Target, a bacterial sigma-54 dependent DNA-binding response regulator: MFQRKILIIDDEDVICKACKMVLNEQEFSCDHCLSGVEGLERVMNGSYDMLLLDMKLKDMDGMEILERVKKEKPDLYVIVITGYSTLANTVKAMKLGANDYLSKPFADHELIKAVKDLLNNDLLNKDQ

Starting nanobody: QVQLQESGGGLVQAGGSLRLSCAASGSRFSFPFFGWYRQAPGKQRELVAHSLISGFTLYADSVKGRFTISRDNAKNTVYLQMNSLKPEDTAVYYCNAILVAKNGEVLDYWGQGTQVTVSS

The predicted pose of the binder on its target:
């Protein structure tokens, strides 16, 4: 069985565990990293379908991770998740190629919808 | 093809209200991001509010508490309710929508703008 793989980069362990629980229940395979440096290495060397990326990390600028990831892996879906939201940062993330943006706090159904809209639309949009 | 059409601008006295609308046509999907920008004569275009598909909204400090952005995803339409208008709110207001395609391509759509003039 082929499972879609998601990496979560967020330095808040509670957030990572909550997101993994929600997404595993939806039958996605989820890994997480608590640091940007480790997360960037794993996403670049791994075979993930989606990255959930916190913009505010202790060790790296999440915007830098987003820019580098979309340059090297333009087909990788990226959803930005962050409690650090400004008008400028939201627009910048979208213009750097973030496929969606979730501002903390968000409900489980908001996370599920954002993930499924991208991964399911991959299969459907190409036929239409 | 996607098109954005603003409406609802006009002339209003200070202290008054206007409601702007922006209808998106030509898209089968809701947009993750709608924004309202404004540009006053001689100034750079500035973002005044945005609405994410999740329902999250943010506002520029200059309009916070006076402007309310909202969206109707079924109509693919975004609104800006502008209350307690001041002469410094005079500008052309532009609707913006952003969608990122699967291949990473950023699709950035703009309306033609609607004039808002606030007289003292």
């Amino acid at each position: 069985m082929f499972q879609r793989k998601i990496l979560i980069i967020d330095d808040e362990d509670v957030i990572c565990k909550a997101c993994k629980m929600v997404l595993n229940e939806q039958e996605f395979s989820c890994d997480h990293c608590l640091s940007g440096v480790e997360g960037l290495e794993r996403v670049m060397n791994g075979s993930y379908d989606m990255l959930l990326l916190d913009m505010k990390l202790k060790d790296m600028d999440g915007m830098e991770i987003l820019e580098r990831v979309k340059k090297e892996k333009p087909d990788l879906y990226v959803i930005v998740i962050t409690g650090y939201s400004t008008l400028a940062n939201t627009v910048k993330a979208m213009k750097l190629g973030a496929n969606d943006y979730l501002s903390k706090p968000f409900a489980d159904h908001e996370l599920i919808k954002a993930v499924k809209d991208l991964l399911n639309n991959d299969l459907l949009n190409k036929d239409q | 093809q996607v098109q954005l059409q603003e409406s609802g601008g006009g002339l209003v006295q200070a202290g008054g209200s206007l409601r702007l609308s922006c209808a998106a046509s030509g898209s089968r999907f809701s947009f993750p991001f709608f924004g309202w920008y404004r540009q006053a004569p001689g100034k750079q275009r500035e973002l005044v509010a945005h609405s994410l598909i999740s329902g999250f909204t943010l506002y520029a400090d200059s309009v916070k508490g006076r402007f309310t952005i909202s969206r109707d995803n079924a109509k693919n339409t975004v609104y800006l309710q502008m209350n307690s208008l001041k002469p410094e709110d005079t500008a052309v207001y532009y609707c913006n929508a952003i969608l990122v395609a699967k291949n990473g391509e950023v699709l950035d759509y703009w309306g033609q703008g609607t004039q808002v003039t606030v007289s003292s």

The site centred on the target's helical stretch from Leu87 to Lys95 and its strand from Asp100 to Ser103. The nanobody laid Phe33 of CDR1 on the helix, spanned helix and strand with CDR2, and reached target Lys95 and Asp122 with CDR3. Numbering is sequential along each chain and follows no antibody scheme. All structures were predicted, and every verdict on binding was computed from them rather than measured.

Round 1 changed binder arginine 28 to lysine and phenylalanine 56 to isoleucine, and binding was predicted to be looser than in the starting baseline. Arg28 had hydrogen-bonded to target Gln128, whereas Lys28 found no lasting partner. Ile56 kept target Ser103 but traded Ser85 for Tyr101 and Leu102. A backbone hydrogen bond from binder Gly104 to target Pro74 also disappeared, so lost polar anchoring may have contributed.

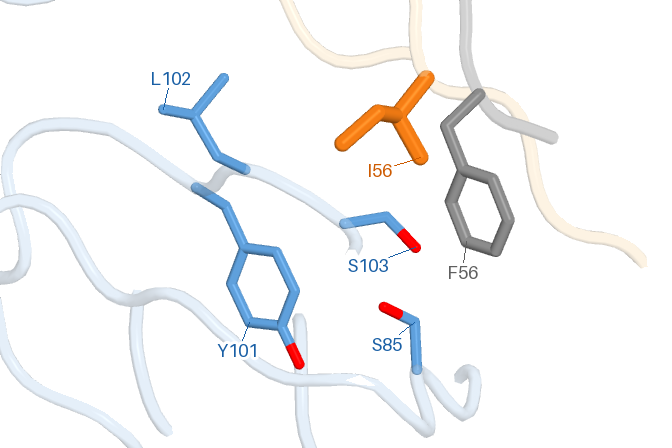
Phenylalanine 56 to isoleucine beside target Ser85, Tyr101, Leu102 and Ser103, with the old side chain gray, the new one orange and target residues blue. Throughout, dashed lines are the polar contacts of just the one model drawn; a bond that most other predictions lack is treated as absent in the text.

In round 2, with proline 32 to phenylalanine and phenylalanine 56 to valine, modelled binding worsened sharply. Binder Pro32 had grazed target Met94, Asn99 and Asp100, while Phe56 had rested on target Ser85 and Ser103. The variant could not be placed reliably, leaving no new contacts to explain the loss.

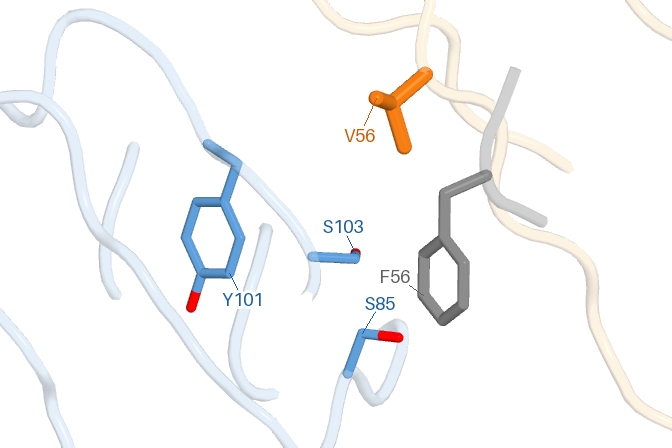
Phenylalanine 56 to valine, with target Ser85, Tyr101 and Ser103.

Round 3 tried phenylalanine 56 to arginine and leucine 58 to isoleucine: a much worse predicted binder. Both original CDR2 residues had touched target Ser85, with Leu58 also covering Thr86 and Leu87. No dependable pose emerged, so it is only a guess that the added charge or altered branching disturbed this packing.

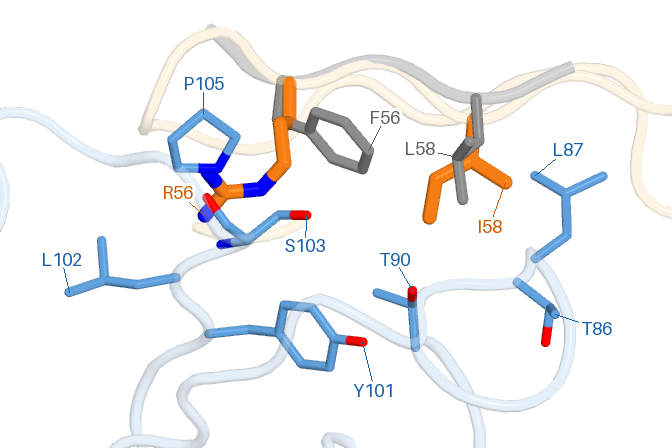
Phenylalanine 56 to arginine and leucine 58 to isoleucine, overlaid on the earlier pose near target Leu87, Tyr101 and Ser103.

Round 4 combined phenylalanine 29 to arginine, proline 32 to serine, isoleucine 53 to leucine and lysine 102 to arginine, and predicted affinity rose far above the baseline. Where Lys102 had simply leaned on target Asp122, Arg102 formed a salt bridge with it and also reached Gln128. Arginine's broad, charged tip pairs well with a carboxylate. Leu53 settled against target Asp100, which Ile53 had only brushed, and binder Ser54 gained hydrogen bonds to that aspartate. Positions 29 and 32 stayed peripheral, while binder Arg28 shifted its packing from target Gln128 to Asp127. Better engagement of Asp100 and Asp122 plausibly explained the gain, though no mutation was tested alone. All four entered the baseline.

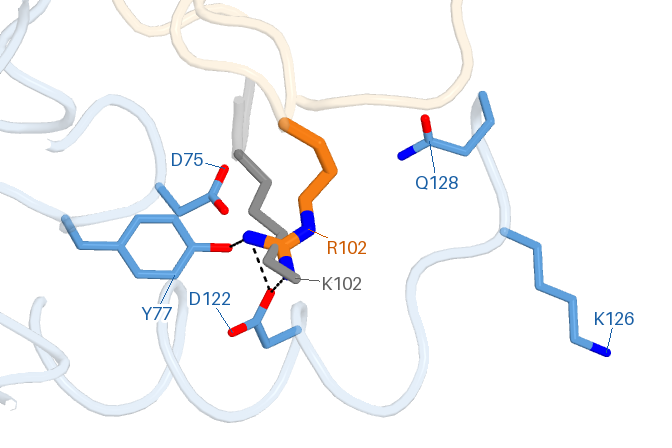
Lysine 102 to arginine, with target Asp75, Asp122 and Gln128.

Round 5 changed phenylalanine 33 to leucine, leucine 53 to serine, serine 54 to asparagine and glycine 104 to serine, giving a binder expected to be looser than the baseline. Leu33 kept target Val91 but lost Met94, and positions 53 and 54 both let go of target Asp100. Ser104 added hydrogen bonds to target Lys70 and Pro74, apparently too little compensation.

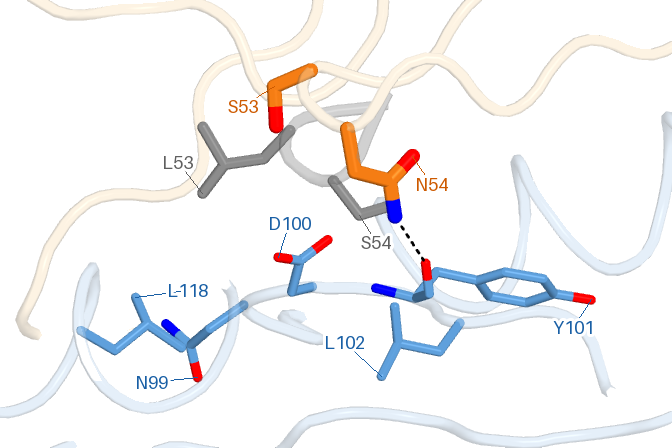
Serine 54 to asparagine and leucine 53 to serine, near target Asn99, Asp100 and Tyr101.

With round 6's arginine 28 to methionine, phenylalanine 33 to serine, leucine 53 to glutamine and leucine 58 to methionine, computed binding fell steeply. Met58 preserved leucine's contacts, but position 28 lost target Asp127, position 33 lost Val91 and Met94, and position 53 lost Asp100. Binder Ser54 also shed part of its hydrogen bonding. Serine at 33 was probably too small and polar to cover the helix's hydrophobic face.

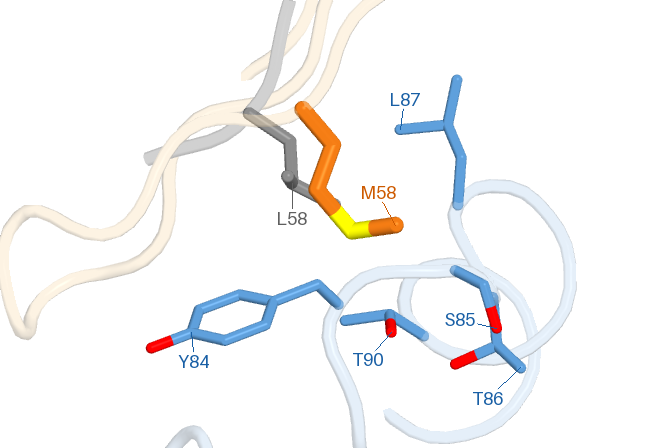
Leucine 58 to methionine, with target Ser85, Thr86 and Leu87.

Round 7 paired phenylalanine 33 to methionine with leucine 58 to histidine: a far poorer binder in the prediction. Met33 still touched target Val91 and Met94, while His58 gave up target Thr86 and hydrogen-bonded to Ser85. Nearby, binder Phe56 exchanged target Ser85 and Tyr101 for Leu102, and binder Arg28 lost target Asp127. These modest changes did not clearly explain so large a drop.

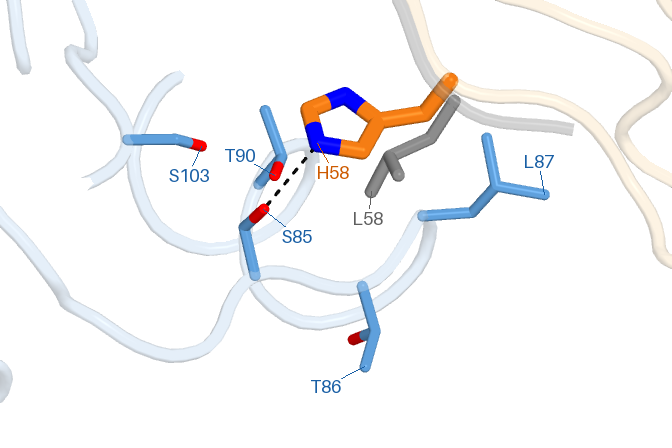
Leucine 58 to histidine, with target Ser85, Thr86 and Leu87.

After serine 27 to asparagine and isoleucine 98 to threonine in round 8, predicted affinity was greatly diminished. Position 27 had no stable contact either way. Thr98 met target Met94 and hydrogen-bonded to Lys95, both only lightly touched by Ile98. However, binder Phe33, His50 and Arg28 lost target Val91, Leu87 and Asp127 respectively, suggesting that the new polar contact came at the expense of packing elsewhere.

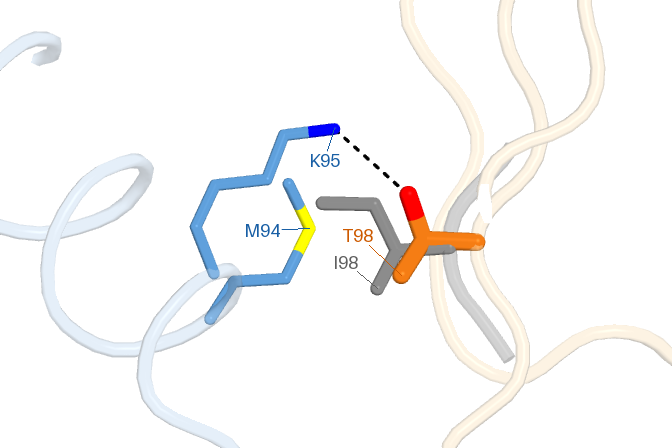
Isoleucine 98 to threonine, with target Met94 and Lys95.

Round 9 changed arginine 28 to lysine, serine 54 to threonine, leucine 58 to tyrosine and asparagine 103 to isoleucine, and the binder was modelled as far looser than the baseline. Ser54 had hydrogen-bonded to target Asp100 and the Tyr101 backbone. Extra bulk there or at 58 may have crowded CDR2, but the pose was too uncertain to tell.

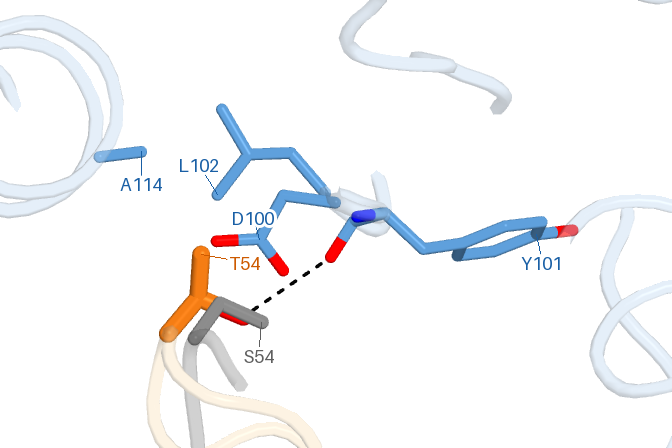
Serine 54 to threonine, near target Asp100, Tyr101 and Leu102.

In round 10, with phenylalanine 33 to isoleucine, serine 54 to arginine, phenylalanine 56 to asparagine and aspartate 108 to isoleucine, predicted binding worsened greatly. Ile33 retained the helix contacts, Arg54 replaced serine's hydrogen bonds with a salt bridge to target Asp100, and Asn56 hydrogen-bonded to target Tyr101. Position 108 lost its slight contact with target Lys95. The nanobody shifted, taking its Leu47 and His50 off target Leu87, which may have outweighed the new polar pairings.

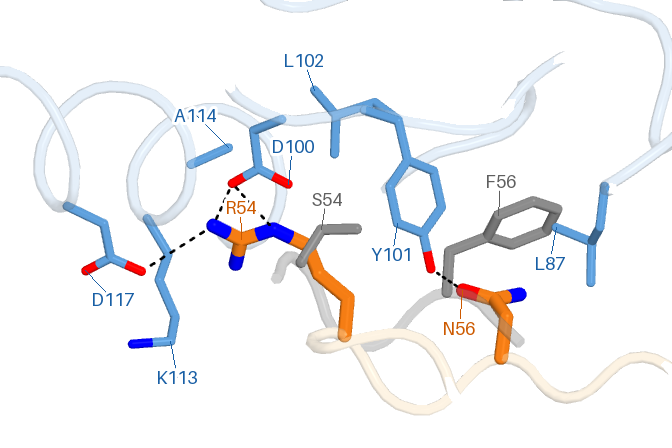
Serine 54 to arginine and phenylalanine 56 to asparagine, with target Leu87, Asp100 and Tyr101.

Round 11 tried leucine 52 to aspartate, leucine 53 to proline, serine 54 to asparagine and leucine 58 to glutamate: a much weaker computed binder. The leucines had covered target Tyr101, Asp100 and Ser85 through Leu87, and the variant yielded no trustworthy complex. Asp52 might have repelled target Asp100, or proline might have distorted CDR2.

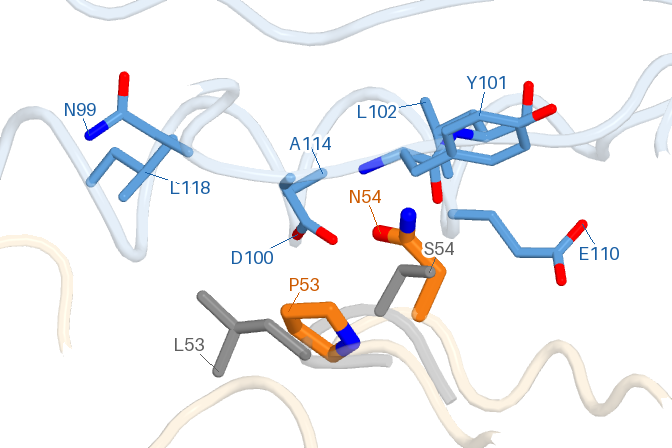
Serine 54 to asparagine and leucine 53 to proline, overlaid on the earlier pose near target Asp100 and Tyr101.

Round 12 combined leucine 52 to isoleucine with leucine 58 to glutamate, and predicted affinity improved over the baseline. Leu52 had rested on target Tyr101 alone, whereas Ile52 also reached Thr90, Met94 and Asp100. Branching nearer the backbone seemed to suit the space between helix and strand. Glu58 replaced leucine's packing with hydrogen bonds to target Ser85 and Thr90, whose hydroxyls are natural partners for a carboxylate. Binder Arg28, His50 and Arg102 each lost some packing. Both mutations were carried forward, their separate contributions unknown.

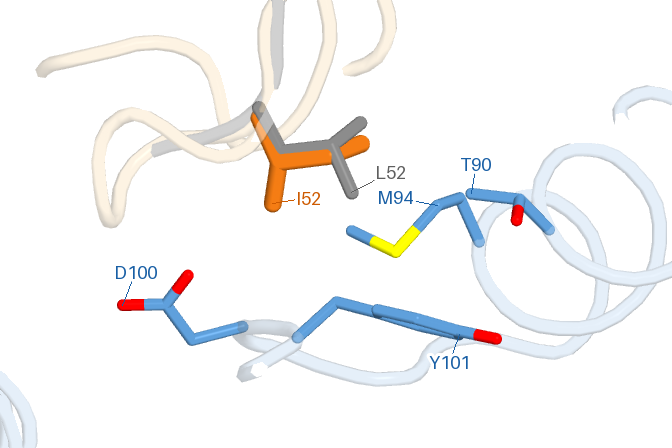
Leucine 52 to isoleucine, with target Thr90, Met94, Asp100 and Tyr101.

Round 13 changed histidine 50 to tyrosine and serine 54 to glycine, and binding was expected to be far looser than in the new baseline. Tyr50 kept histidine's contact with target Thr90, added a hydrogen bond to it and reached Leu87. Gly54, lacking a hydroxyl, retained only the backbone bond to target Asp100. Binder Ile52 lost target Thr90, and binder Phe56 and Glu58 lost target Ser85, perhaps because the larger ring displaced its neighbours or glycine loosened the loop.

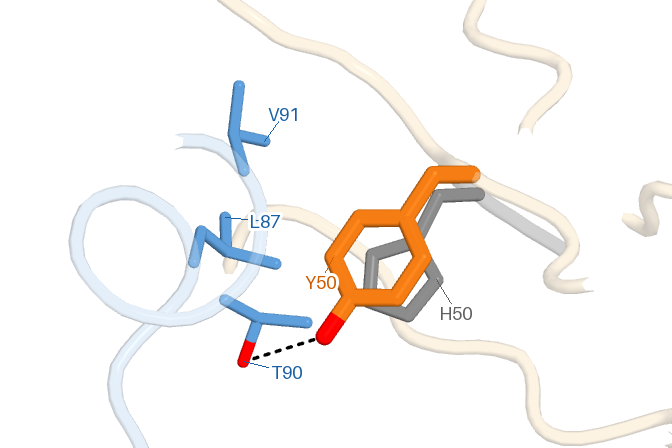
Histidine 50 to tyrosine, with target Leu87, Thr90 and Val91.

With round 14's leucine 53 to glutamate, serine 54 to aspartate, arginine 102 to tyrosine and asparagine 103 to leucine, modelled binding deteriorated severely. No reliable pose was found, but charge offered a plausible reason: the mutations put acids where the binder had met target Asp100 and removed the salt-bridge partner of target Asp122.

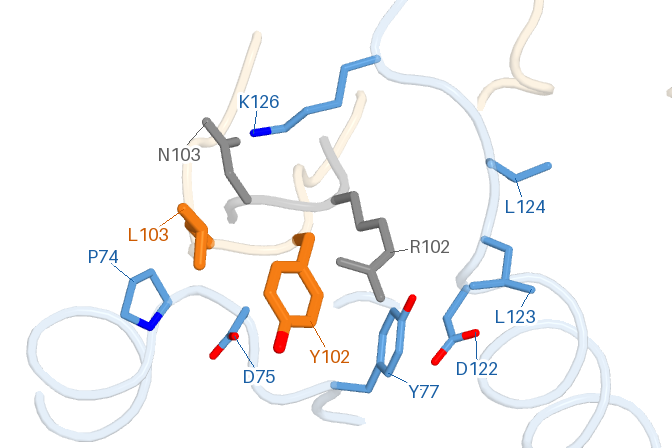
Arginine 102 to tyrosine and asparagine 103 to leucine, overlaid on the earlier pose near target Pro74, Asp75 and Asp122.

Round 15 tried arginine 28 to phenylalanine, isoleucine 52 to tyrosine, leucine 53 to valine and glycine 104 to tyrosine: a far worse predicted binder. Arg28 and Gly104 had only skimmed the target, while Ile52 and Leu53 had pressed against its strand. Tyrosine may have been too large at 52, although the variant's placement was too uncertain to confirm this.

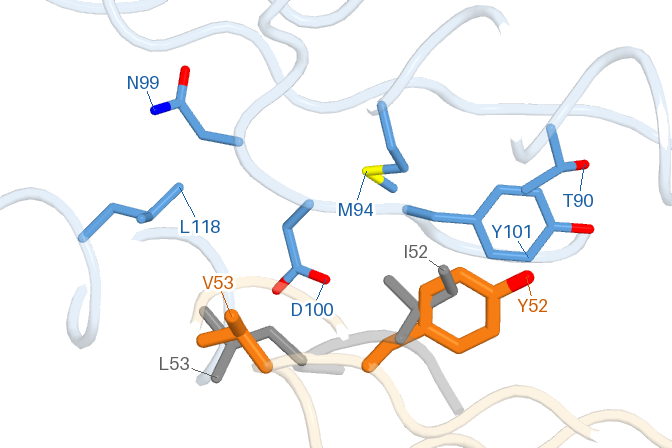
Isoleucine 52 to tyrosine and leucine 53 to valine, with target Thr90, Met94, Asp100 and Tyr101.

The best design came from round 12: QVQLQESGGGLVQAGGSLRLSCAASGSRRSFSFFGWYRQAPGKQRELVAHSILSGFTEYADSVKGRFTISRDNAKNTVYLQMNSLKPEDTAVYYCNAILVARNGEVLDYWGQGTQVTVSS

It carried Arg29, Ser32, Ile52, Leu53, Glu58 and Arg102. Its interface was modelled with confidence, and its predicted binding was far better than that of the starting nanobody.

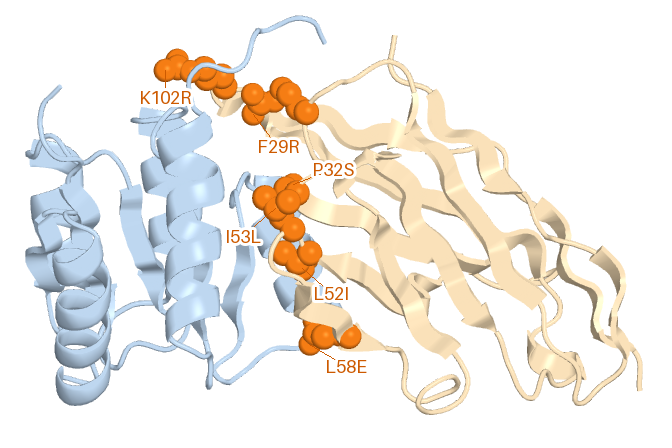
The final complex, with the target pale blue, the binder pale orange and side chains that differ from the start as orange spheres.

Overall, the predictions favored hydrophobic cover for target Leu87, Val91 and Met94, supplied by binder Leu47, Phe33 and Ile98, with Ile52 bridging helix and strand. Along target Asp100 to Ser103, they favored leucine at binder position 53, a small hydrogen-bonding serine at 54 and an aromatic ring at 56. Polar partners completed the interface: binder Glu58 for target Ser85 and Thr90, Arg102 for target Asp122, and Asp108 for target Lys95. They disfavored every variant that replaced binder Phe33, Ser54 or Phe56, put acids at 52 to 54, or put tyrosine at 50 or 52, though these mutations always came with others. A new hydrogen bond or salt bridge seldom improved predicted binding when established contacts on the helix or strand were lost.